The target was a bacterial 3'-5' exonuclease domain-containing protein: MHLPVVIDFETKYTFREFSDPKKLEISVAGAYNYATGELKAFTEDQLPDLFKWLENASCIIGFNIIDFDLPVLQAYYPGDVATFPVFDIMADVKTILGRRLSLDSLVKATLNTQKSGHGLLAVEYFKQGKMEELSAYCKDDVDLTRQLFEYGIDNKEIWYLSPQGKSRLSVSWAKYMKEKDRLDDRSLTLPF

The starting design was a minibinder of 81 residues: QKLTKAELYTIAEDVAYLEQAEKGTGDPAEAFFEAEFIIEFLISLDDDEFRDLQDAIENMTDREIYRHLKSLAEKADEAKQ

A model of the two together, with the target as the first chain:
């Protein structure tokens, strides 16, 4: 039985330090597995266990993961990360609205909550060896992404803050929670 | 109420994305660079400096705040050279 996995990764280096995502290195990789209900922060040496979750997932859910987390993961994953089935909330927001928005803007308006910190603060936690704080921050962001995803499924909308106040986005995310084979429908139609 | 650092981080990201979209072109990484540059500056402020910033931006729009922060970050970066 294949259900989604929600991911959010933290890095050892900032994007200003290295513009190539493969050089940023994972400090901690957060994931929530819908199939088991497990929320976990994986260290670099635990990434093979995360790969098992991703290979069995019906869909990988996240925020800006197409342009950030998956390119970062490619340095570690022996297969091609581009073949994973993905739903990226930031990419969907860009499609609907015509521009990107931060996760914090969406969760403040939609969930009346906020992120516990910024990703640059997570880099500082790592440099200071504050791994408990880093792990907690990472898990909080995974859980916020999960809550936003579920809100969008339940309500067929999310909200964001604009100069004119709180604004609504119509979304259609229920299809990403449906159980299906890891292969998409196009894979099932390939010649024998 | 006065804006927190966390709220200013969000403004930096969202306005960077907005200005990138208004250009109609450009590398998504440019918006990340601009936002990170401003946020590094905000993180560097001590409590007194941050309080002074809060007062200075009190009646600004998000776009005015973004441009003000970018100017301050550029000046601070030049002073470190």
């Amino acid at each position: 039985m294949h259900l989604p996995v929600v991911i959010d990764f933290e890095t050892k280096y900032t994007f200003r330090e290295f513009s190539d995502p493969k050089k940023l290195e994972i400090s901690v990789a957060g994931a929530y597995n819908y199939a088991t209900g497990e929320l976990k922060a994986f260290t670099e040496d635990q990434l093979p266990d995360l790969f098992k979750w991703l290979e069995n997932a019906s869909c990988i859910i996240g925020f800006n993961i197409i342009d950030f987390d998956l390119p970062v993961l490619q340095a570690y994953y022996p297969g091609d990360v581009a073949t994973f089935p993905v739903f990226d909330i930031m990419a969907d927001v860009k499609t609907i609205l015509g521009r990107r928005l931060s996760l914090d803007s969406l969760v403040k308006a939609t969930l009346n909550t906020q992120k516990s910190g910024h990703g640059l603060l997570a880099v500082e936690y790592f440099k200071q060896g504050k791994m408990e704080e880093l792990s907690a921050y990472c898990k909080d962001d995974v859980d916020l992404t999960r809550q936003l995803f579920e809100y969008g499924i339940d309500n067929k909308e999310i909200w964001y803050l604009s100069p004119q106040g709180k604004s609504r986005l119509s979304v259609s995310w229920a299809k990403y929670m449906k159980e299906k084979d890891r292969l998409d429908d196009r894979s099932l139609t390939l010649p024998f | 109420q006065k804006l927190t650092k966390a709220e200013l981080y969000t403004i930096a990201e969202d306005v960077a994305y907005l200005e990138q979209a208004e250009k109609g072109t450009g590398d998504p990484a440019e918006a990340f660079f601009e936002a990170e540059f401003i946020i590094e500056f905000l993180i560097s402020l001590d409590d007194d400096e941050f309080r002074d910033l809060q007062d200075a931006i009190e009646n600004m729009t998000d776009r005015e705040i973004y441009r003000h922060l970018k100017s301050l970050a550029e000046k601070a970066d030049e002073a470190k050279q």

The site was made mostly of loops. The binder's first helix lay along target residues R99 to S105 and reached H118, while its second helix covered target F15, R16 and L120. All structures and binding outcomes described here were computed, and none was measured in an experiment. Each mutant was compared with the parent, meaning the best design up to that point.

## Leucine at position 14

Swapping D to L at position 14, in the first helix, was predicted to be very harmful. The aspartate had hydrogen-bonded to target S102 and S105, including the backbone of S102. Leucine's side chain cannot form such bonds, which may explain why the model found no reliable placement for this mutant. The aspartate stayed.

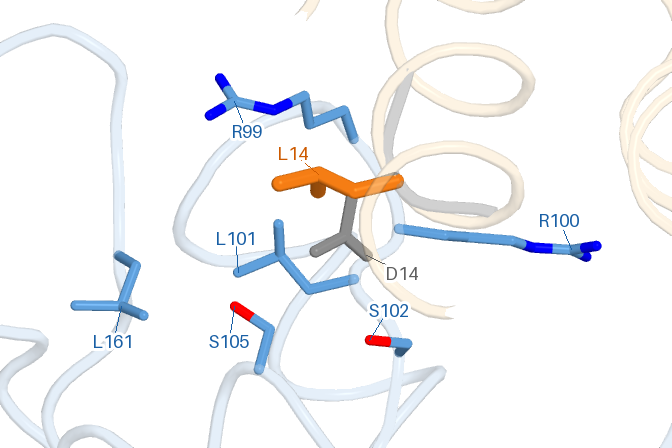
D to L at position 14, overlaid on the parent's pose, with the old side chain in gray, the new one in orange and target residues including S102 and S105 in blue. The close-ups each come from a single predicted structure, whose polar contacts are dashed; a bond that most other predictions lack is treated as absent in the text.

## Leucine at position 17

Y to L at position 17, one turn along, was predicted to be harmless. Leucine still rested against target R100 and L101 but fell short of M90, which binder F32 now touched. Elsewhere, some contacts with target R99, F15 and R16 lapsed. A smaller hydrophobic side chain apparently sufficed, but it brought no advantage and was not kept.

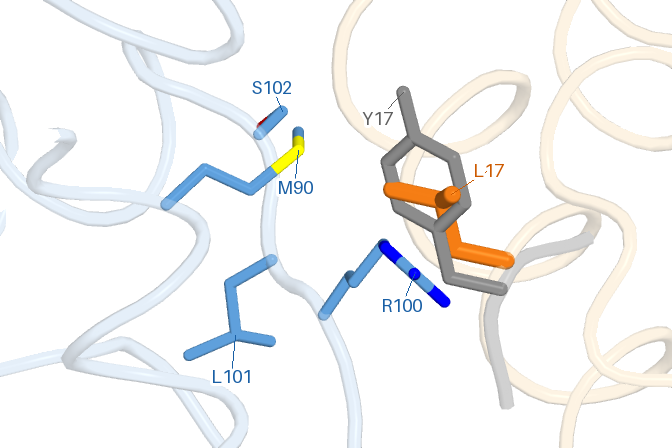
Y to L at position 17, beside target M90, R100 and L101.

## Arginine at position 6

With A to R at position 6, the design was about as likely to bind as before, by the model. Alanine, early in the first helix, had only grazed target D104 and K108. Arginine formed a salt bridge with D104, leaned on target Q114 and K115, and hydrogen-bonded to the K115 backbone. The cost of ordering so flexible a side chain may have cancelled these gains. The parent was unchanged.

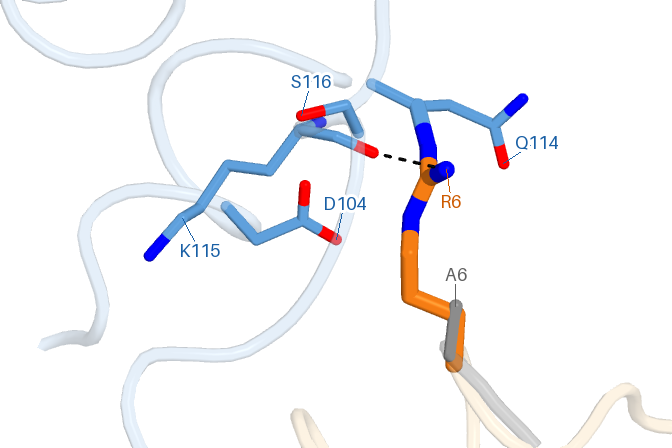
A to R at position 6, with target D104, Q114 and K115.

## Glutamine at position 36

In the second helix, E to Q at position 36 was predicted to be harmful. Glutamate had nestled among target F15, R16 and L120, hydrogen-bonding to the backbone of F15 and R16. Glutamine is similar in size but neutral, and trades an accepting oxygen for a donor group, probably a poorer match for backbone NH groups. The mutant could not be positioned with confidence and was dropped.

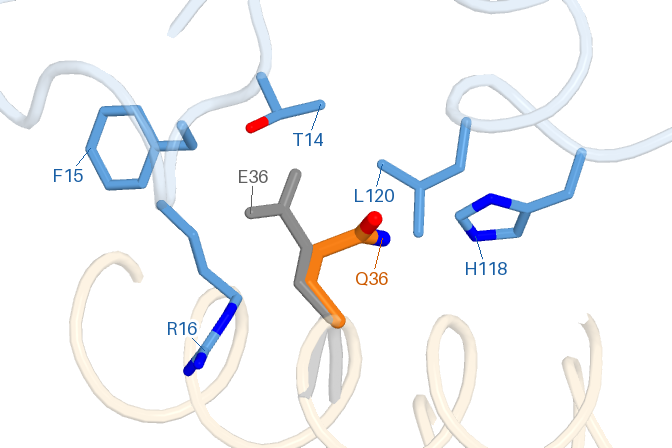
E to Q at position 36, overlaid on the parent's pose near target F15, R16 and L120.

## Tyrosine at position 28

P to Y at position 28 made the design more likely to bind, by the model. Proline, near the start of the second helix, had scarcely reached target R100, whereas tyrosine lay against both K94 and R100. Its ring plausibly offered a broad surface to those long side chains. This mutant became the parent.

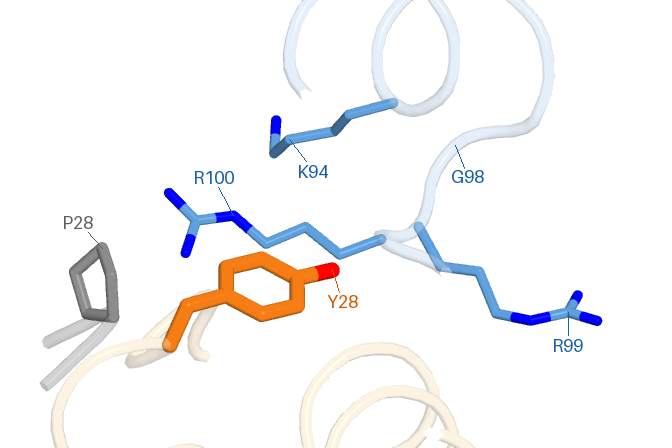
P to Y at position 28, beside target K94 and R100.

## Methionine at position 17

Y to M at position 17 was predicted to be very harmful. Tyrosine had covered target M90, R100 and L101, and with methionine no convincing complex emerged. Since leucine had been tolerated, albeit in an earlier parent, losing the ring seemed an incomplete explanation. Methionine's greater flexibility may have mattered. Tyrosine was retained.

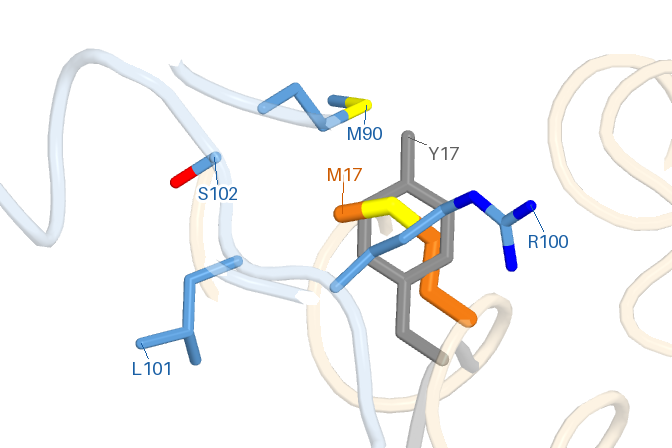
Y to M at position 17, with target M90, R100 and L101.

## Phenylalanine at position 14

By the model, D to F at position 14 left the design far less likely to bind. A bulky, nonpolar ring replaced the group that had hydrogen-bonded to the target's serines, and the binder's placement became uncertain. Crowding may have compounded the lost bonds. The swap was discarded.

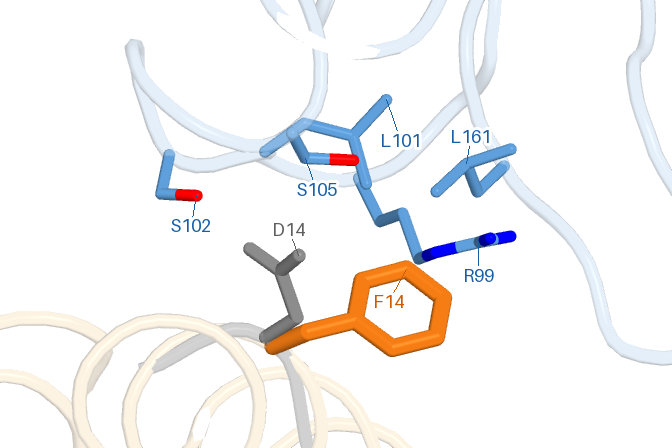
D to F at position 14, overlaid on the parent's pose near target S102 and S105.

## Proline at position 14

For D to P at position 14, the predicted harm was large. Proline could not replace the aspartate's hydrogen bonds around target S102, and it may also have distorted the first helix. No dependable binding arrangement appeared, and the parent stood.

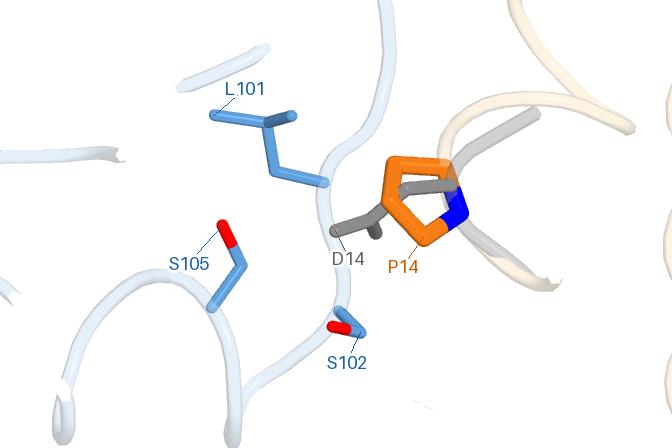
D to P at position 14, overlaid on the parent's pose near target L101, S102 and S105.

## Glutamine at position 6

A to Q at position 6 was predicted to be helpful. In this parent, alanine only brushed target Q114 and K115. Glutamine settled against target K115 and G117 and hydrogen-bonded to the G117 backbone. Arginine had also made contacts here without benefit, so the particular fit of the amide probably counted for more than length alone. Glutamine was carried forward.

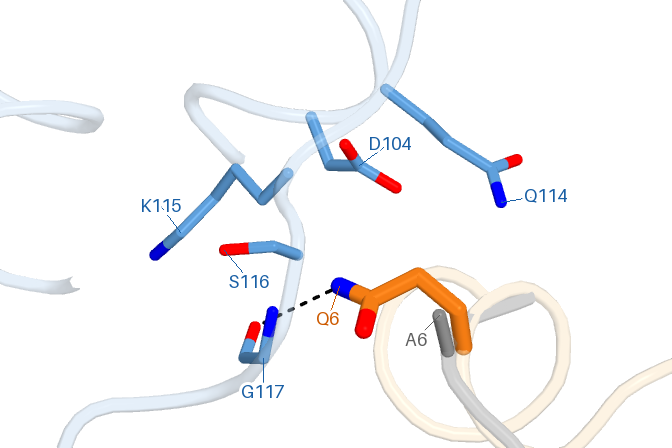
A to Q at position 6, with target K115, S116 and G117.

## Isoleucine at position 33

F to I at position 33, in the second helix, was predicted to be harmless. Phenylalanine had touched target R16, and isoleucine touched both F15 and R16. The aromatic ring therefore looked dispensable, though with no gain the parent remained as it was.

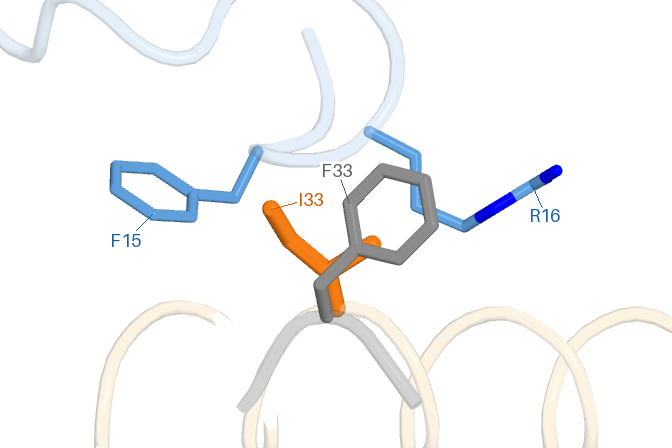
F to I at position 33, beside target F15 and R16.

## Positions 7 and 39

Combining E to P at position 7 with I to L at position 39 made the design much less likely to bind, by the model. Binder E7 had formed a salt bridge with target K108, and binder I39 had fitted against target H118 and L120. The mutant had no trustworthy placement. Proline removed a charge and may have strained the first helix, while leucine altered a hydrophobic shape in the second. Their effects could not be separated, and neither was kept.

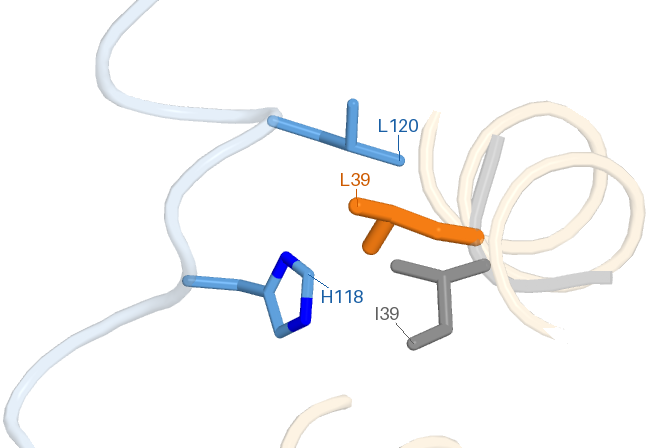
I to L at position 39, overlaid on the parent's pose near target H118 and L120.

## Positions 26 and 33

Together, G to D at position 26 and F to A at position 33 were predicted to be helpful. Glycine, in the loop between the helices, had made no lasting target contact, whereas aspartate formed salt bridges with target K94 and R100. Alanine preserved the contact with target R16 and added F15. Binder Y28 also reached target F15 and hydrogen-bonded to target N64. Charge pairing and the room freed by a smaller side chain were both plausible causes, but neither swap was tested alone. Both entered the parent.

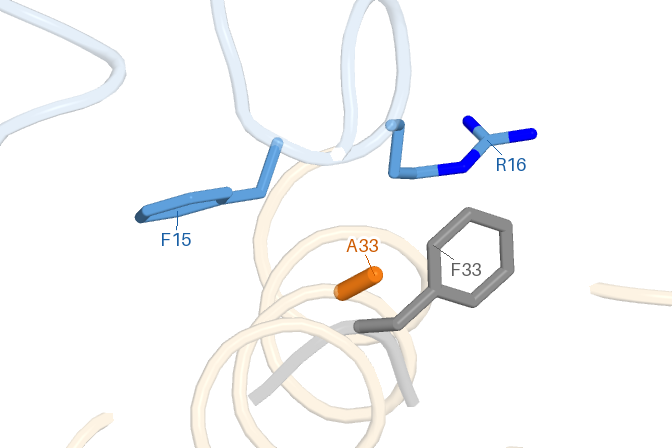
F to A at position 33, with target F15 and R16.

## Isoleucine at position 9

The mutant with Y to I at position 9 was less likely to bind, by the model. Either side chain touched target H118 from the first helix. However, binder Q6 lost its hydrogen bond to target G117, and binder I43 parted from target L121. Tyrosine may have helped seat both helices against this stretch, and it stayed.

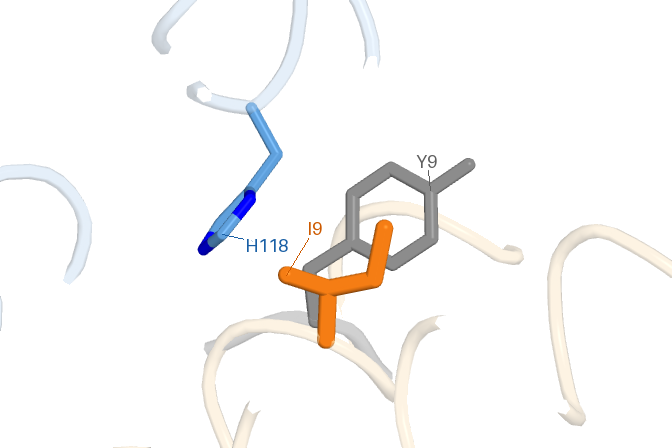
Y to I at position 9, beside target H118.

## Methionine at position 32

F to M at position 32, in the second helix, was predicted to be helpful. Both residues lay against target F15. Binder D26 gained packing against target K94, while binder Y28 lost touch with target D67. These small shifts did not clearly explain the benefit. Methionine was carried forward.

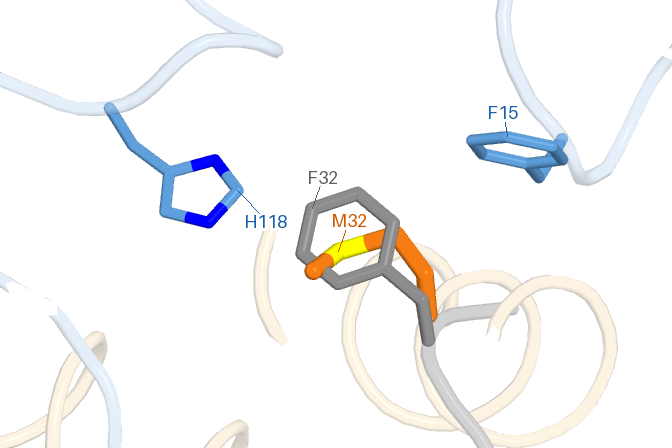
F to M at position 32, with target F15 and H118.

## Positions 14 and 36

D to V at position 14, paired with E to Y at position 36, was predicted to be very harmful. Valine merely skimmed target R99 and S102, without the aspartate's hydrogen bonds. Tyrosine touched target T14, R16, H118 and L120 but lacked the glutamate's bonds to the F15 and R16 backbone. The binder shifted, and its Q6 and E13 lost contacts too. Removing a polar anchor from each helix probably unseated it, and the pair was rejected.

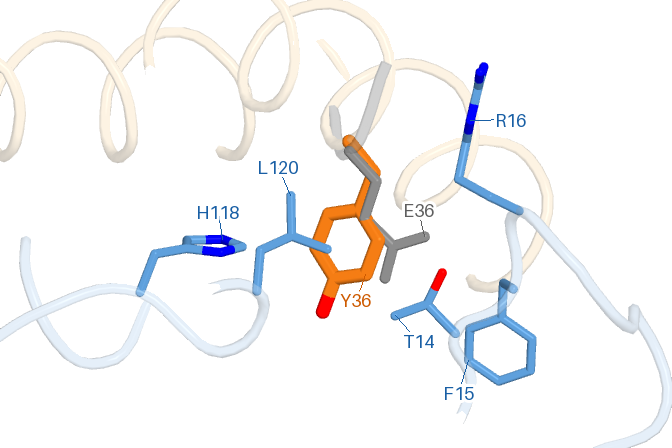
E to Y at position 36, among target T14, F15, R16, H118 and L120.

## Positions 18 and 29

With L to Y at position 18 and A to N at position 29, the design was less likely to bind, by the model. In the first helix, tyrosine met target R99 as leucine had. In the second, asparagine stayed against target F15 and exchanged packing on target S19 for a hydrogen bond to its backbone. The contacts offered no clear cause, and neither swap was kept.

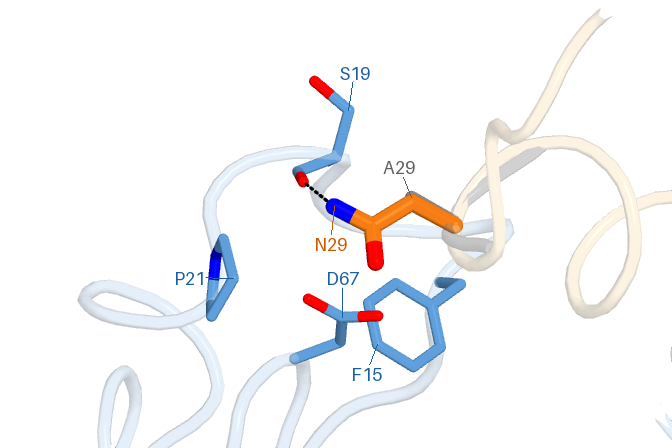
A to N at position 29, beside target F15 and S19.

## The resulting design and its site

The best design overall carried Q6, D26, Y28, M32 and A33, and by the model it was far more likely to bind than the start, with a confidently predicted interface. Its sequence was: QKLTKQELYTIAEDVAYLEQAEKGTDDYAEAMAEAEFIIEFLISLDDDEFRDLQDAIENMTDREIYRHLKSLAEKADEAKQ

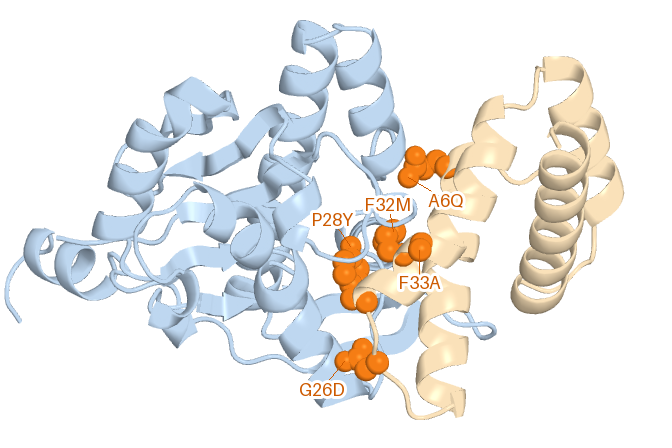
The whole final complex, with the target in pale blue, the binder in pale orange and side chains that differ from the start as orange spheres.

The predictions favored an acidic anchor on each binder helix: D14 hydrogen-bonding to target S102, and E36 to the backbone of target F15 and R16. Further acidic groups met the target's positive charges, with binder E7 at K108, binder E40 at R16 and binder D26 at K94 and R100, although none of these was tested alone.

Around the anchors, the model preferred glutamine at position 6 to reach target G117, tyrosine at 9 against target H118, tyrosine at 28 against target R100 and methionine at 32 against target F15. Position 17 accepted tyrosine or leucine, and position 33 needed no large side chain. The predictions argued against nonpolar residues at 14, glutamine at 36, methionine at 17 and isoleucine at 9, as well as the paired swaps at 7 and 39 and at 18 and 29. Above all, they favored keeping the anchors' hydrogen bonds intact while extending contact to the neighboring parts of the target.